Student: The target is the growth inhibitor PemK from Pseudoroseomonas rhizosphaerae: MFRYDYLWAREEASGNRRGLKQRPSCVILALGAGQAVYLAISHEPPREGQVAVEIPPEVRTIAGLDGARQWVVVSEFNFDRHGPRLVAIPGRRGQKRYGTLPPSFFEEVKSAFLAQRKAGTQKKVDRTKDAA

The starting nanobody, numbered sequentially along its chain, is: QVQLQESGGGLVQAGGSLRVSCAASGRTLSTFTMAWFRQAPGKEREFLAAMNSDGRTKYGDSVRGRFTISRDYAKNSVDLQLDGLRPEDTAVYYCAATRVTVNLDGEEFYYYWGQGTQVTVSS

Folding the sequences together gives this model.
């Protein structure tokens, strides 16, 4: 997981090309040509129309997240080059990477992401053409 | 790791009632959405009922008003009360669980599944 300048679909629809906040984000797919799919992690319960997977307390600890309730949003994603929009985690000496999700939880997130794709309701934010 | 075990299946006469139960491991009831599905031979899996961790429920159209989902936090179980049973209710009944927050009726969102319990309704 990385700290990433995640752009919500609703922010993009309002004309923004940068997220209002940087946040922990899950790389669900690493693609060819240095491209990746990012899923946002949020402290807010999913809004109407969002689908998310709650992160259990023990997983939050392993991943280096804080102890508050948090969700991986699977109903939308950012498609981007890996690197340009990664940002340093405050207080971690320029480190951009959080901990790794346990394999069993990562598979739950991956399963939910793929189910959302099959439903045809996922929102894609394409950032591969944005300036570095 | 979530483990689910169904019980309470069996043979019942048409018009009768049966209660199927799903024992869950760990803290599953407090953090998961739990659901019941069924599958008859040669048919697609059918959604019956679900309850999220907040107690919100959803029922399949074919069973609304006849089946009731409930939770027993003390026993760490999710039960389905089957009333007004008909021969067409004959199937294997499956318990399922997920941490997904919505789409309670989509079987694709359930990651954890039990082995199933047979319910047979005779005329």
């Amino acid at each position: 997981m990385f700290r990433y300048d995640y752009l919500w679909a609703r922010e993009e629809a309002s004309g923004n090309r940068r997220g209002l906040k940087q946040r922990p984000s899950c790389v669900i797919l690493a693609l060819g040509a240095g491209q990746a799919v990012y899923l946002a992690i949020s402290h807010e319960p999913p809004r109407e129309g969002q689908v998310a997977v709650e992160i259990p307390p023990e997983v939050r600890t392993i991943a280096g997240l804080d102890g508050a309730r948090q969700w991986v949003v699977v109903s939308e994603f950012n498609f981007d080059r890996h690197g340009p929009r990664l940002v340093a985690i405050p207080g971690r000496r320029g480190q951009k990477r959080y901990g790794t999700l346990p394999p069993s939880f990562f598979e739950e997130v991956k399963s939910a992401f793929l189910a959302q794709r099959k439903a045809g309701t996922q929102k894609k934010v394409d950032r591969t053409k944005d300036a570095a | 790791q979530v483990q689910l075990q169904e019980s309470g299946g069996g043979l019942v006469q048409a018009g009768g009632s049966l209660r199927v139960s799903c024992a869950a491991s760990g803290r599953t009831l407090s953090t998961f959405t739990m659901a019941w599905f069924r599958q008859a031979p040669g048919k697609e899996r059918e959604f019956l009922a679900a309850m999220n961790s907040d107690g919100r429920t959803k029922y399949g159209d074919s069973v609304r008003g006849r089946f009731t989902i409930s939770r027993d936090y003390a026993k760490n179980s999710v039960d389905l009360q089957l009333d007004g049973l008909r021969p067409e209710d004959t199937a294997v009944y499956y318990c399922a669980a997920t941490r997904v927050t919505v789409n309670l009726d989509g079987e694709e969102f359930y990651y954890y599944w039990g082995q199933g319990t047979q319910v047979t309704v005779s005329s």

Tutor: All structures and binding outcomes here are computed predictions rather than measurements.

Student: What does R99Y do? In the binder's CDR3, Arg99 rests against target Pro56 and forms a salt bridge with target Glu108.

Tutor: Predicted affinity decreases sharply, and the complex has no reliable pose. Tyrosine carries no positive charge, so losing the salt bridge is a plausible cause.

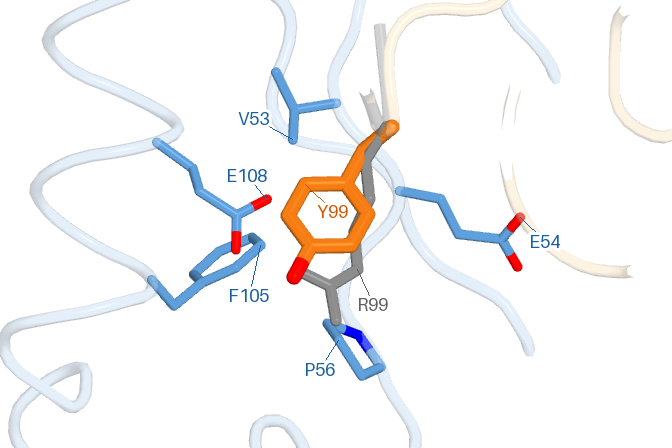
R99Y overlaid on the template's pose near target Pro56 and Glu108, with the old side chain gray, the new one orange and target residues blue. Throughout, dashed lines are the polar contacts of just the one model drawn; the discussion ignores those that don't recur across predictions.

Student: And R99M+T101M+Y111H? Besides Arg99, this changes CDR3's Thr101, which touches target Pro46 and hydrogen-bonds to the backbone of target Ala52, and Tyr111, which lies against target Glu107, Glu108 and Ser111.

Tutor: This design is predicted to bind more weakly. Its placement is uncertain, and the blame cannot be assigned to one mutation.

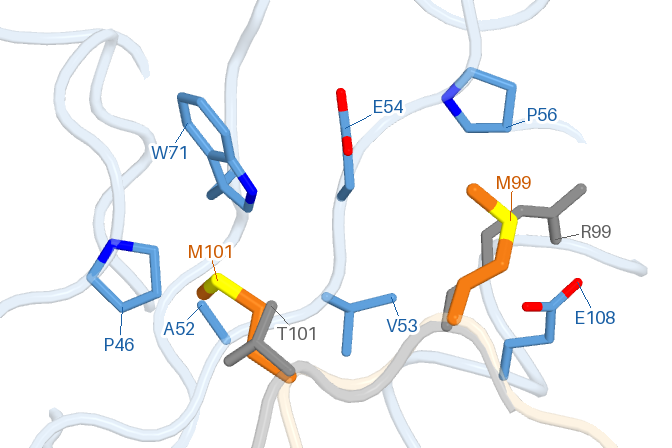
T101M and R99M overlaid on the template's pose near target Ala52, Pro56 and Glu108.

Student: What about F109Y? CDR3's Phe109 sits against target Ala115 and Gln116.

Tutor: Predicted affinity increases, and this becomes the template. Tyr109 keeps those contacts, reaches target Val51 and hydrogen-bonds to Gln116, although binder Thr101 leaves Pro46. The added hydroxyl probably supplies a polar partner while the ring preserves the packing.

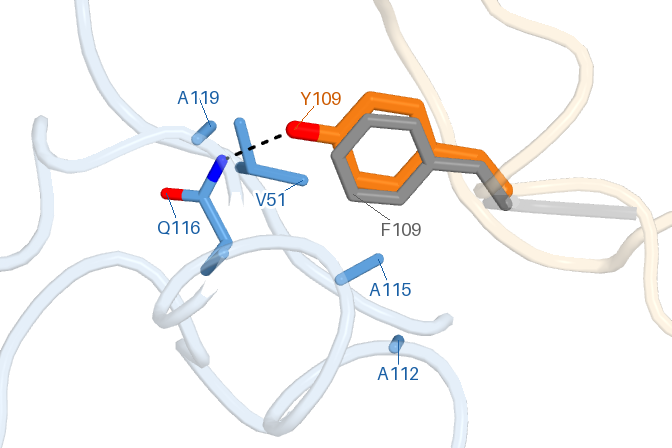
F109Y with target Val51, Ala115 and Gln116.

Student: How does Y112N fare? Tyr112, also in CDR3, packs against target Glu108 and hydrogen-bonds to it.

Tutor: It is predicted to bind much more weakly, with no dependable pose. Asparagine can donate hydrogen bonds, but may be too short to stand in for tyrosine.

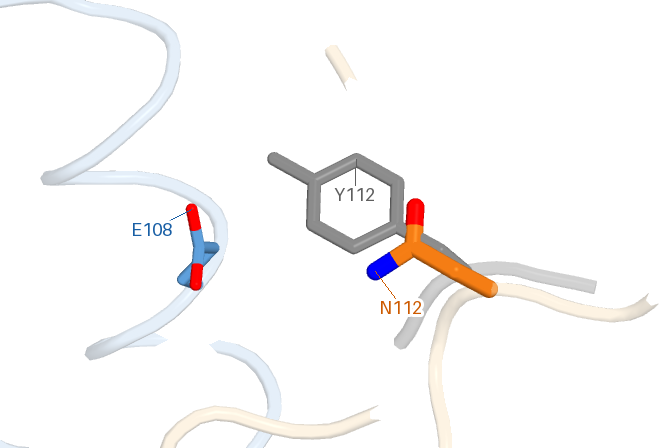
Y112N with target Glu108.

Student: And T101D? In this template, binder Thr101 touches target Trp71 and bonds to target Ala52's backbone through both its main chain and its side chain.

Tutor: Predicted affinity decreases. Asp101 keeps the main-chain bond and touches target Pro46, but loses Trp71 and the side-chain bond. A likely reason is that a carboxylate cannot donate a hydrogen bond as threonine's hydroxyl does.

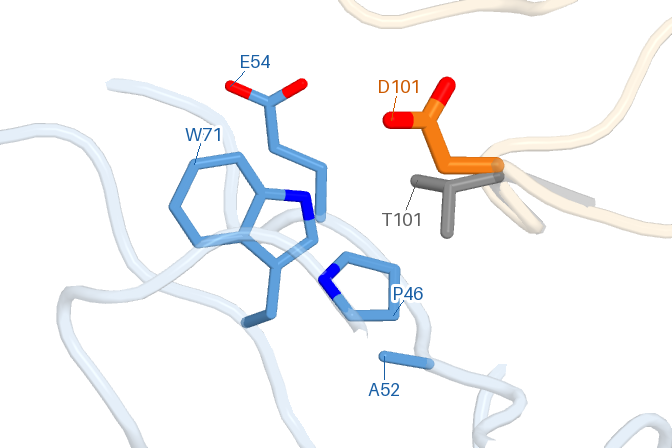
T101D with target Pro46, Ala52 and Trp71.

Student: What happens with Y111R, where the binder's ring lies along target Glu107, Glu108 and Ser111?

Tutor: The design is predicted to bind more weakly. Arg111 touches only Glu108 and forms no salt bridge. This stretch of helix is acidic, yet it seems to suit a ring better than a flexible, positive chain.

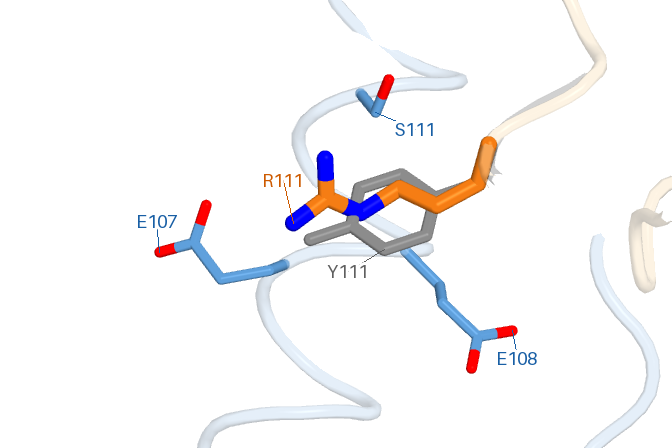
Y111R with target Glu107, Glu108 and Ser111.

Student: What of Y112A, at the binder tyrosine that bonds to target Glu108?

Tutor: There is a large decrease in predicted affinity, and the pose is unresolved. Alanine offers neither ring nor hydroxyl, so presumably both the packing and the bond go.

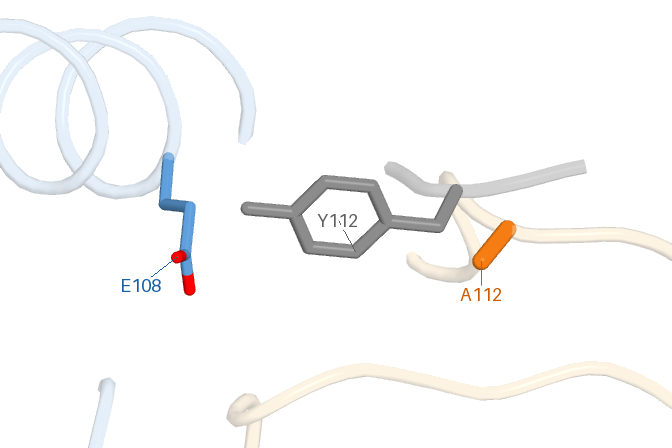
Y112A with target Glu108.

Student: And R99G+T101R+Y112G? Binder Thr101 holds target Ala52, and Tyr112 holds target Glu108. Arg99 also pairs with that glutamate, and in this template it touches target Pro56 and Phe105 and makes a backbone bond with target Glu54.

Tutor: This one is predicted to bind far more weakly and cannot be placed with confidence. Stripping away side chains that grip Glu108 could explain it, but the mutations' effects are not separable.

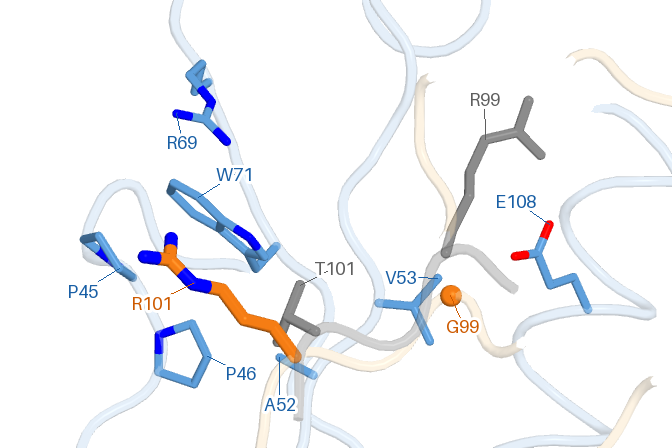
T101R and R99G with target Ala52, Trp71 and Glu108.

Student: How about Y112E, replacing the binder's ring and hydroxyl beside target Glu108?

Tutor: Predicted affinity decreases steeply, again without a trustworthy pose. Besides removing the tyrosine, this would put a negative charge next to another.

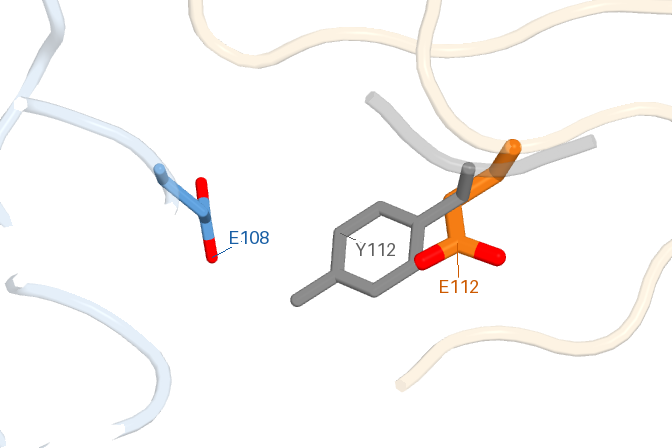
Y112E with target Glu108.

Student: What does T101I do to the binder threonine that touches target Trp71 and bonds to Ala52?

Tutor: It is predicted to bind more weakly. Like aspartate, Ile101 keeps the main-chain bond and touches target Pro46, but loses Trp71 and the side-chain bond. Binder Thr31 also slips off target Glu54. Isoleucine is branched like threonine, which points to the hydroxyl as the missing feature.

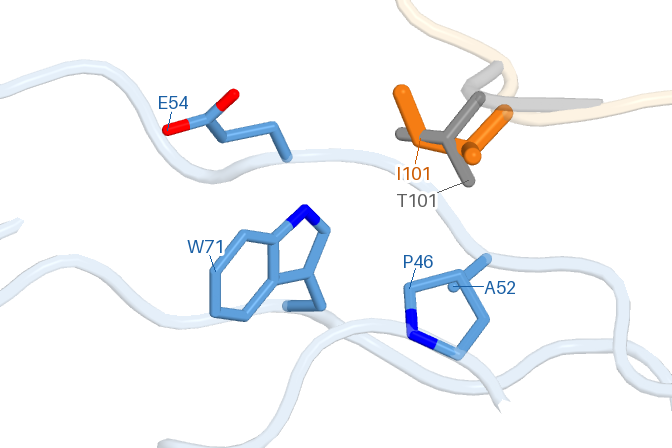
T101I with target Pro46, Ala52 and Trp71.

Student: And T31Y+Y111F+Y112W? Thr31 in CDR1 touches target Glu54, while the binder's Tyr111 and Tyr112 meet the helix around target Glu108.

Tutor: Predicted affinity decreases greatly, and no clear pose emerges. Keeping aromatic rings at 111 and 112 is not enough in this combination, though the culprit is unknown.

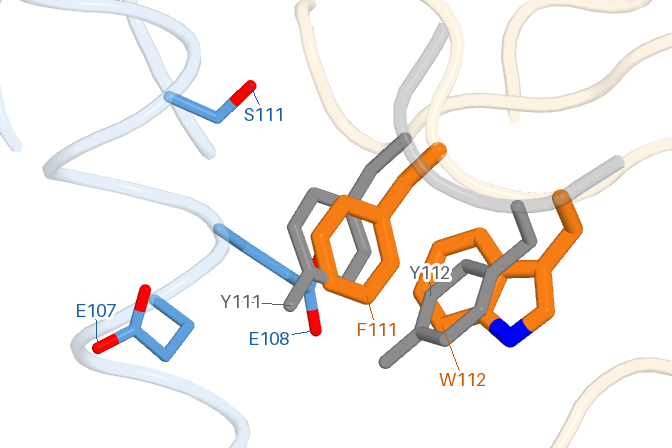
Y111F and Y112W with target Glu107, Glu108 and Ser111.

Student: What about T31V+R99K+Y111N? That alters the binder's contact with target Glu54, its salt bridge to target Glu108 and its ring against target Glu107 and Ser111.

Tutor: The design is predicted to bind much more weakly, with its position in doubt. Lysine keeps the charge, but with the other mutations present we cannot tell whether it could replace arginine.

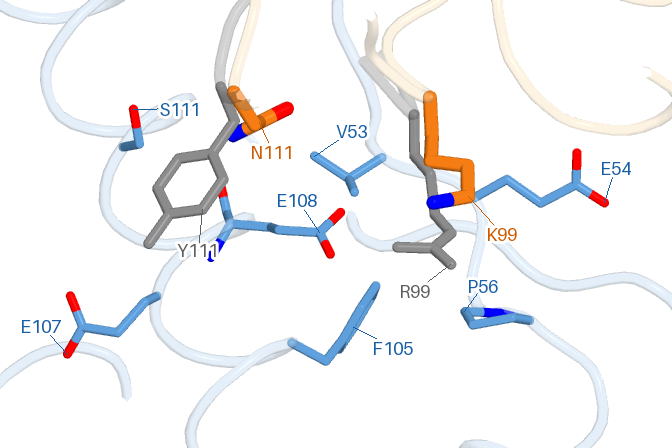
R99K and Y111N overlaid on the template's pose near target Pro56, Glu107, Glu108 and Ser111.

Student: And S53R? Ser53 in CDR2 has no consistent contact with the target.

Tutor: It is predicted to bind more tightly and becomes the template, keeping F109Y. Arg53 lies against target Glu54 and Arg69 and forms a salt bridge with Glu54, which binder Thr31 no longer touches. The new charge pair apparently outweighs any repulsion from Arg69.

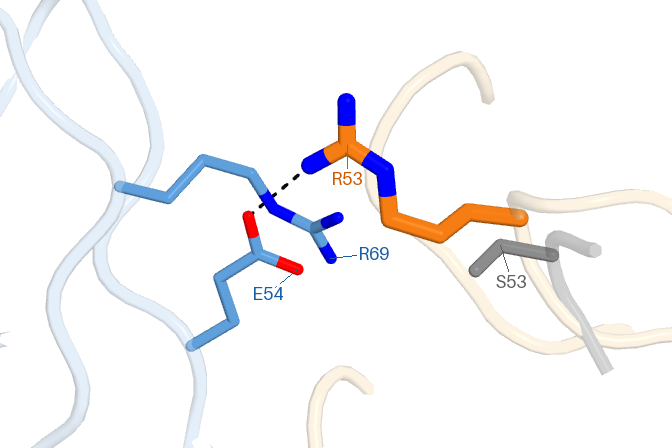
S53R with target Glu54 and Arg69.

Student: What does Y112G do on this template, where binder Tyr112 still bonds to target Glu108?

Tutor: Predicted affinity decreases by a wide margin. Gly112 makes no lasting contact, and binder Tyr111 takes over the bond to Glu108. Other contacts in the template also go: binder Arg27's salt bridge with target Glu58, Thr31's packing on target Pro56 and Thr101's on target Trp71. Tyr112 may therefore help seat the whole nanobody.

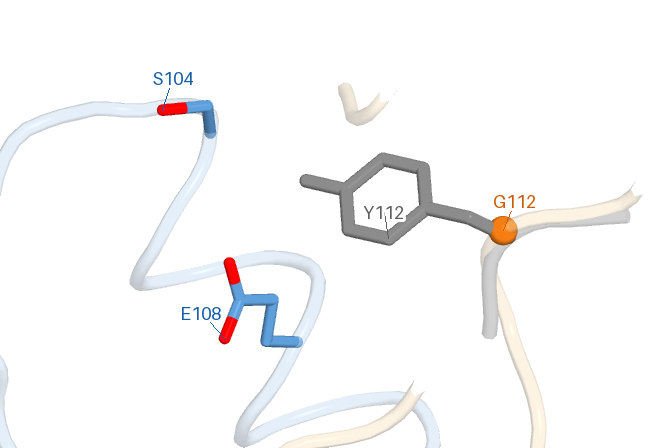
Y112G with target Ser104 and Glu108.

Student: And Y112R, at that same binder contact with target Glu108?

Tutor: It is predicted to bind more weakly. Despite its complementary charge, Arg112 finds no stable partner. Binder Tyr111 again bonds to Glu108, and leaves target Glu107 and Ser111. Charge alone seems unable to replace the tyrosine's fit.

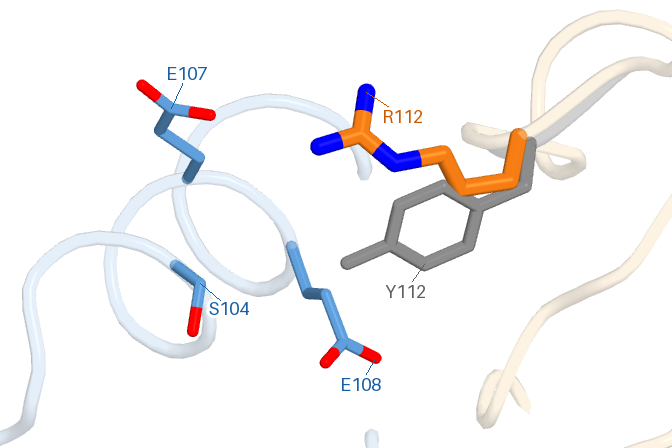
Y112R with target Ser104, Glu107 and Glu108.

Student: What about N103G+G106N+Y111H? In CDR3, Asn103 only grazes target Val51, Gly106 has no regular contact, and Tyr111 covers target Glu107, Glu108 and Ser111.

Tutor: Predicted affinity increases, making this the template. His111 keeps the tyrosine's contacts, consistent with a ring suiting that site, while Gly103 and Asn106 make no steady ones. The binder's own Glu108 trades packing on target Ala115 for a salt bridge with target Lys118. Binder Tyr109 regains target Val51, and Thr101 leaves target Trp71. The loop may have settled differently, but no single mutation can take the credit.

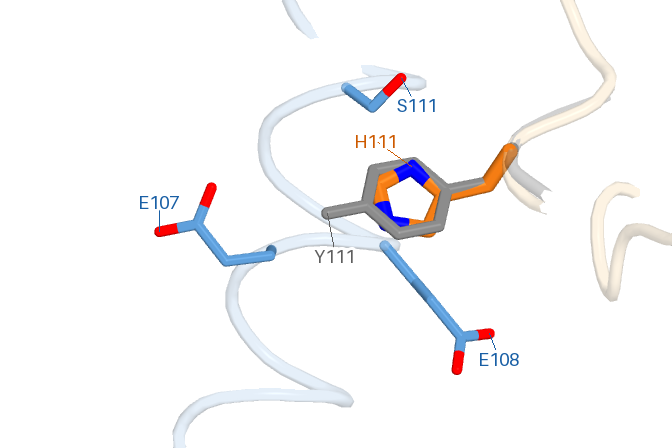
Y111H with target Glu107, Glu108 and Ser111.

Student: Which design is best overall?

Tutor: That one, carrying S53R+N103G+G106N+F109Y+Y111H. It has a confidently modelled interface and is predicted to bind much more tightly than the start: QVQLQESGGGLVQAGGSLRVSCAASGRTLSTFTMAWFRQAPGKEREFLAAMNRDGRTKYGDSVRGRFTISRDYAKNSVDLQLDGLRPEDTAVYYCAATRVTVGLDNEEYYHYWGQGTQVTVSS

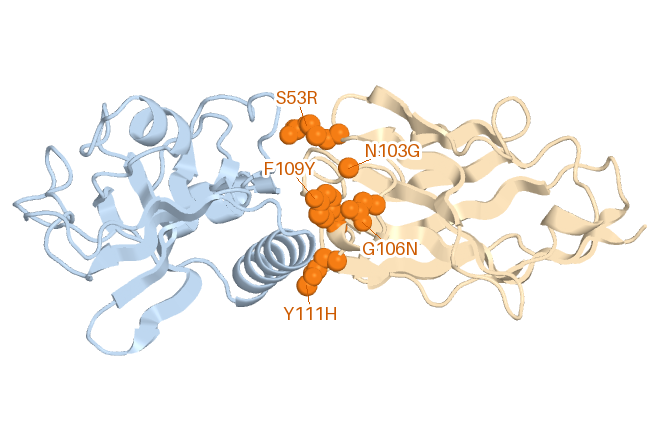
The final complex, with the target pale blue, the binder pale orange and side chains that differ from the start as orange spheres.

Student: So what does this target want from a binder?

Tutor: The predictions favor gripping target Glu108 with binder Arg99 and Tyr112, and holding target Ala52's backbone with the main chain and hydroxyl of binder Thr101. They favor a ring, tyrosine or histidine, at binder position 111, a tyrosine at 109 to reach target Gln116, and an arginine at 53 for target Glu54. Around these, salt bridges join binder Arg27, Asp54 and Glu108 to target Glu58, Arg69 and Lys118, respectively, though none was tested by mutating it.

The predictions disfavor replacing binder Tyr112 or Arg99, removing Thr101's hydroxyl, or putting arginine at 111 or 112 simply because the nearby helix is acidic.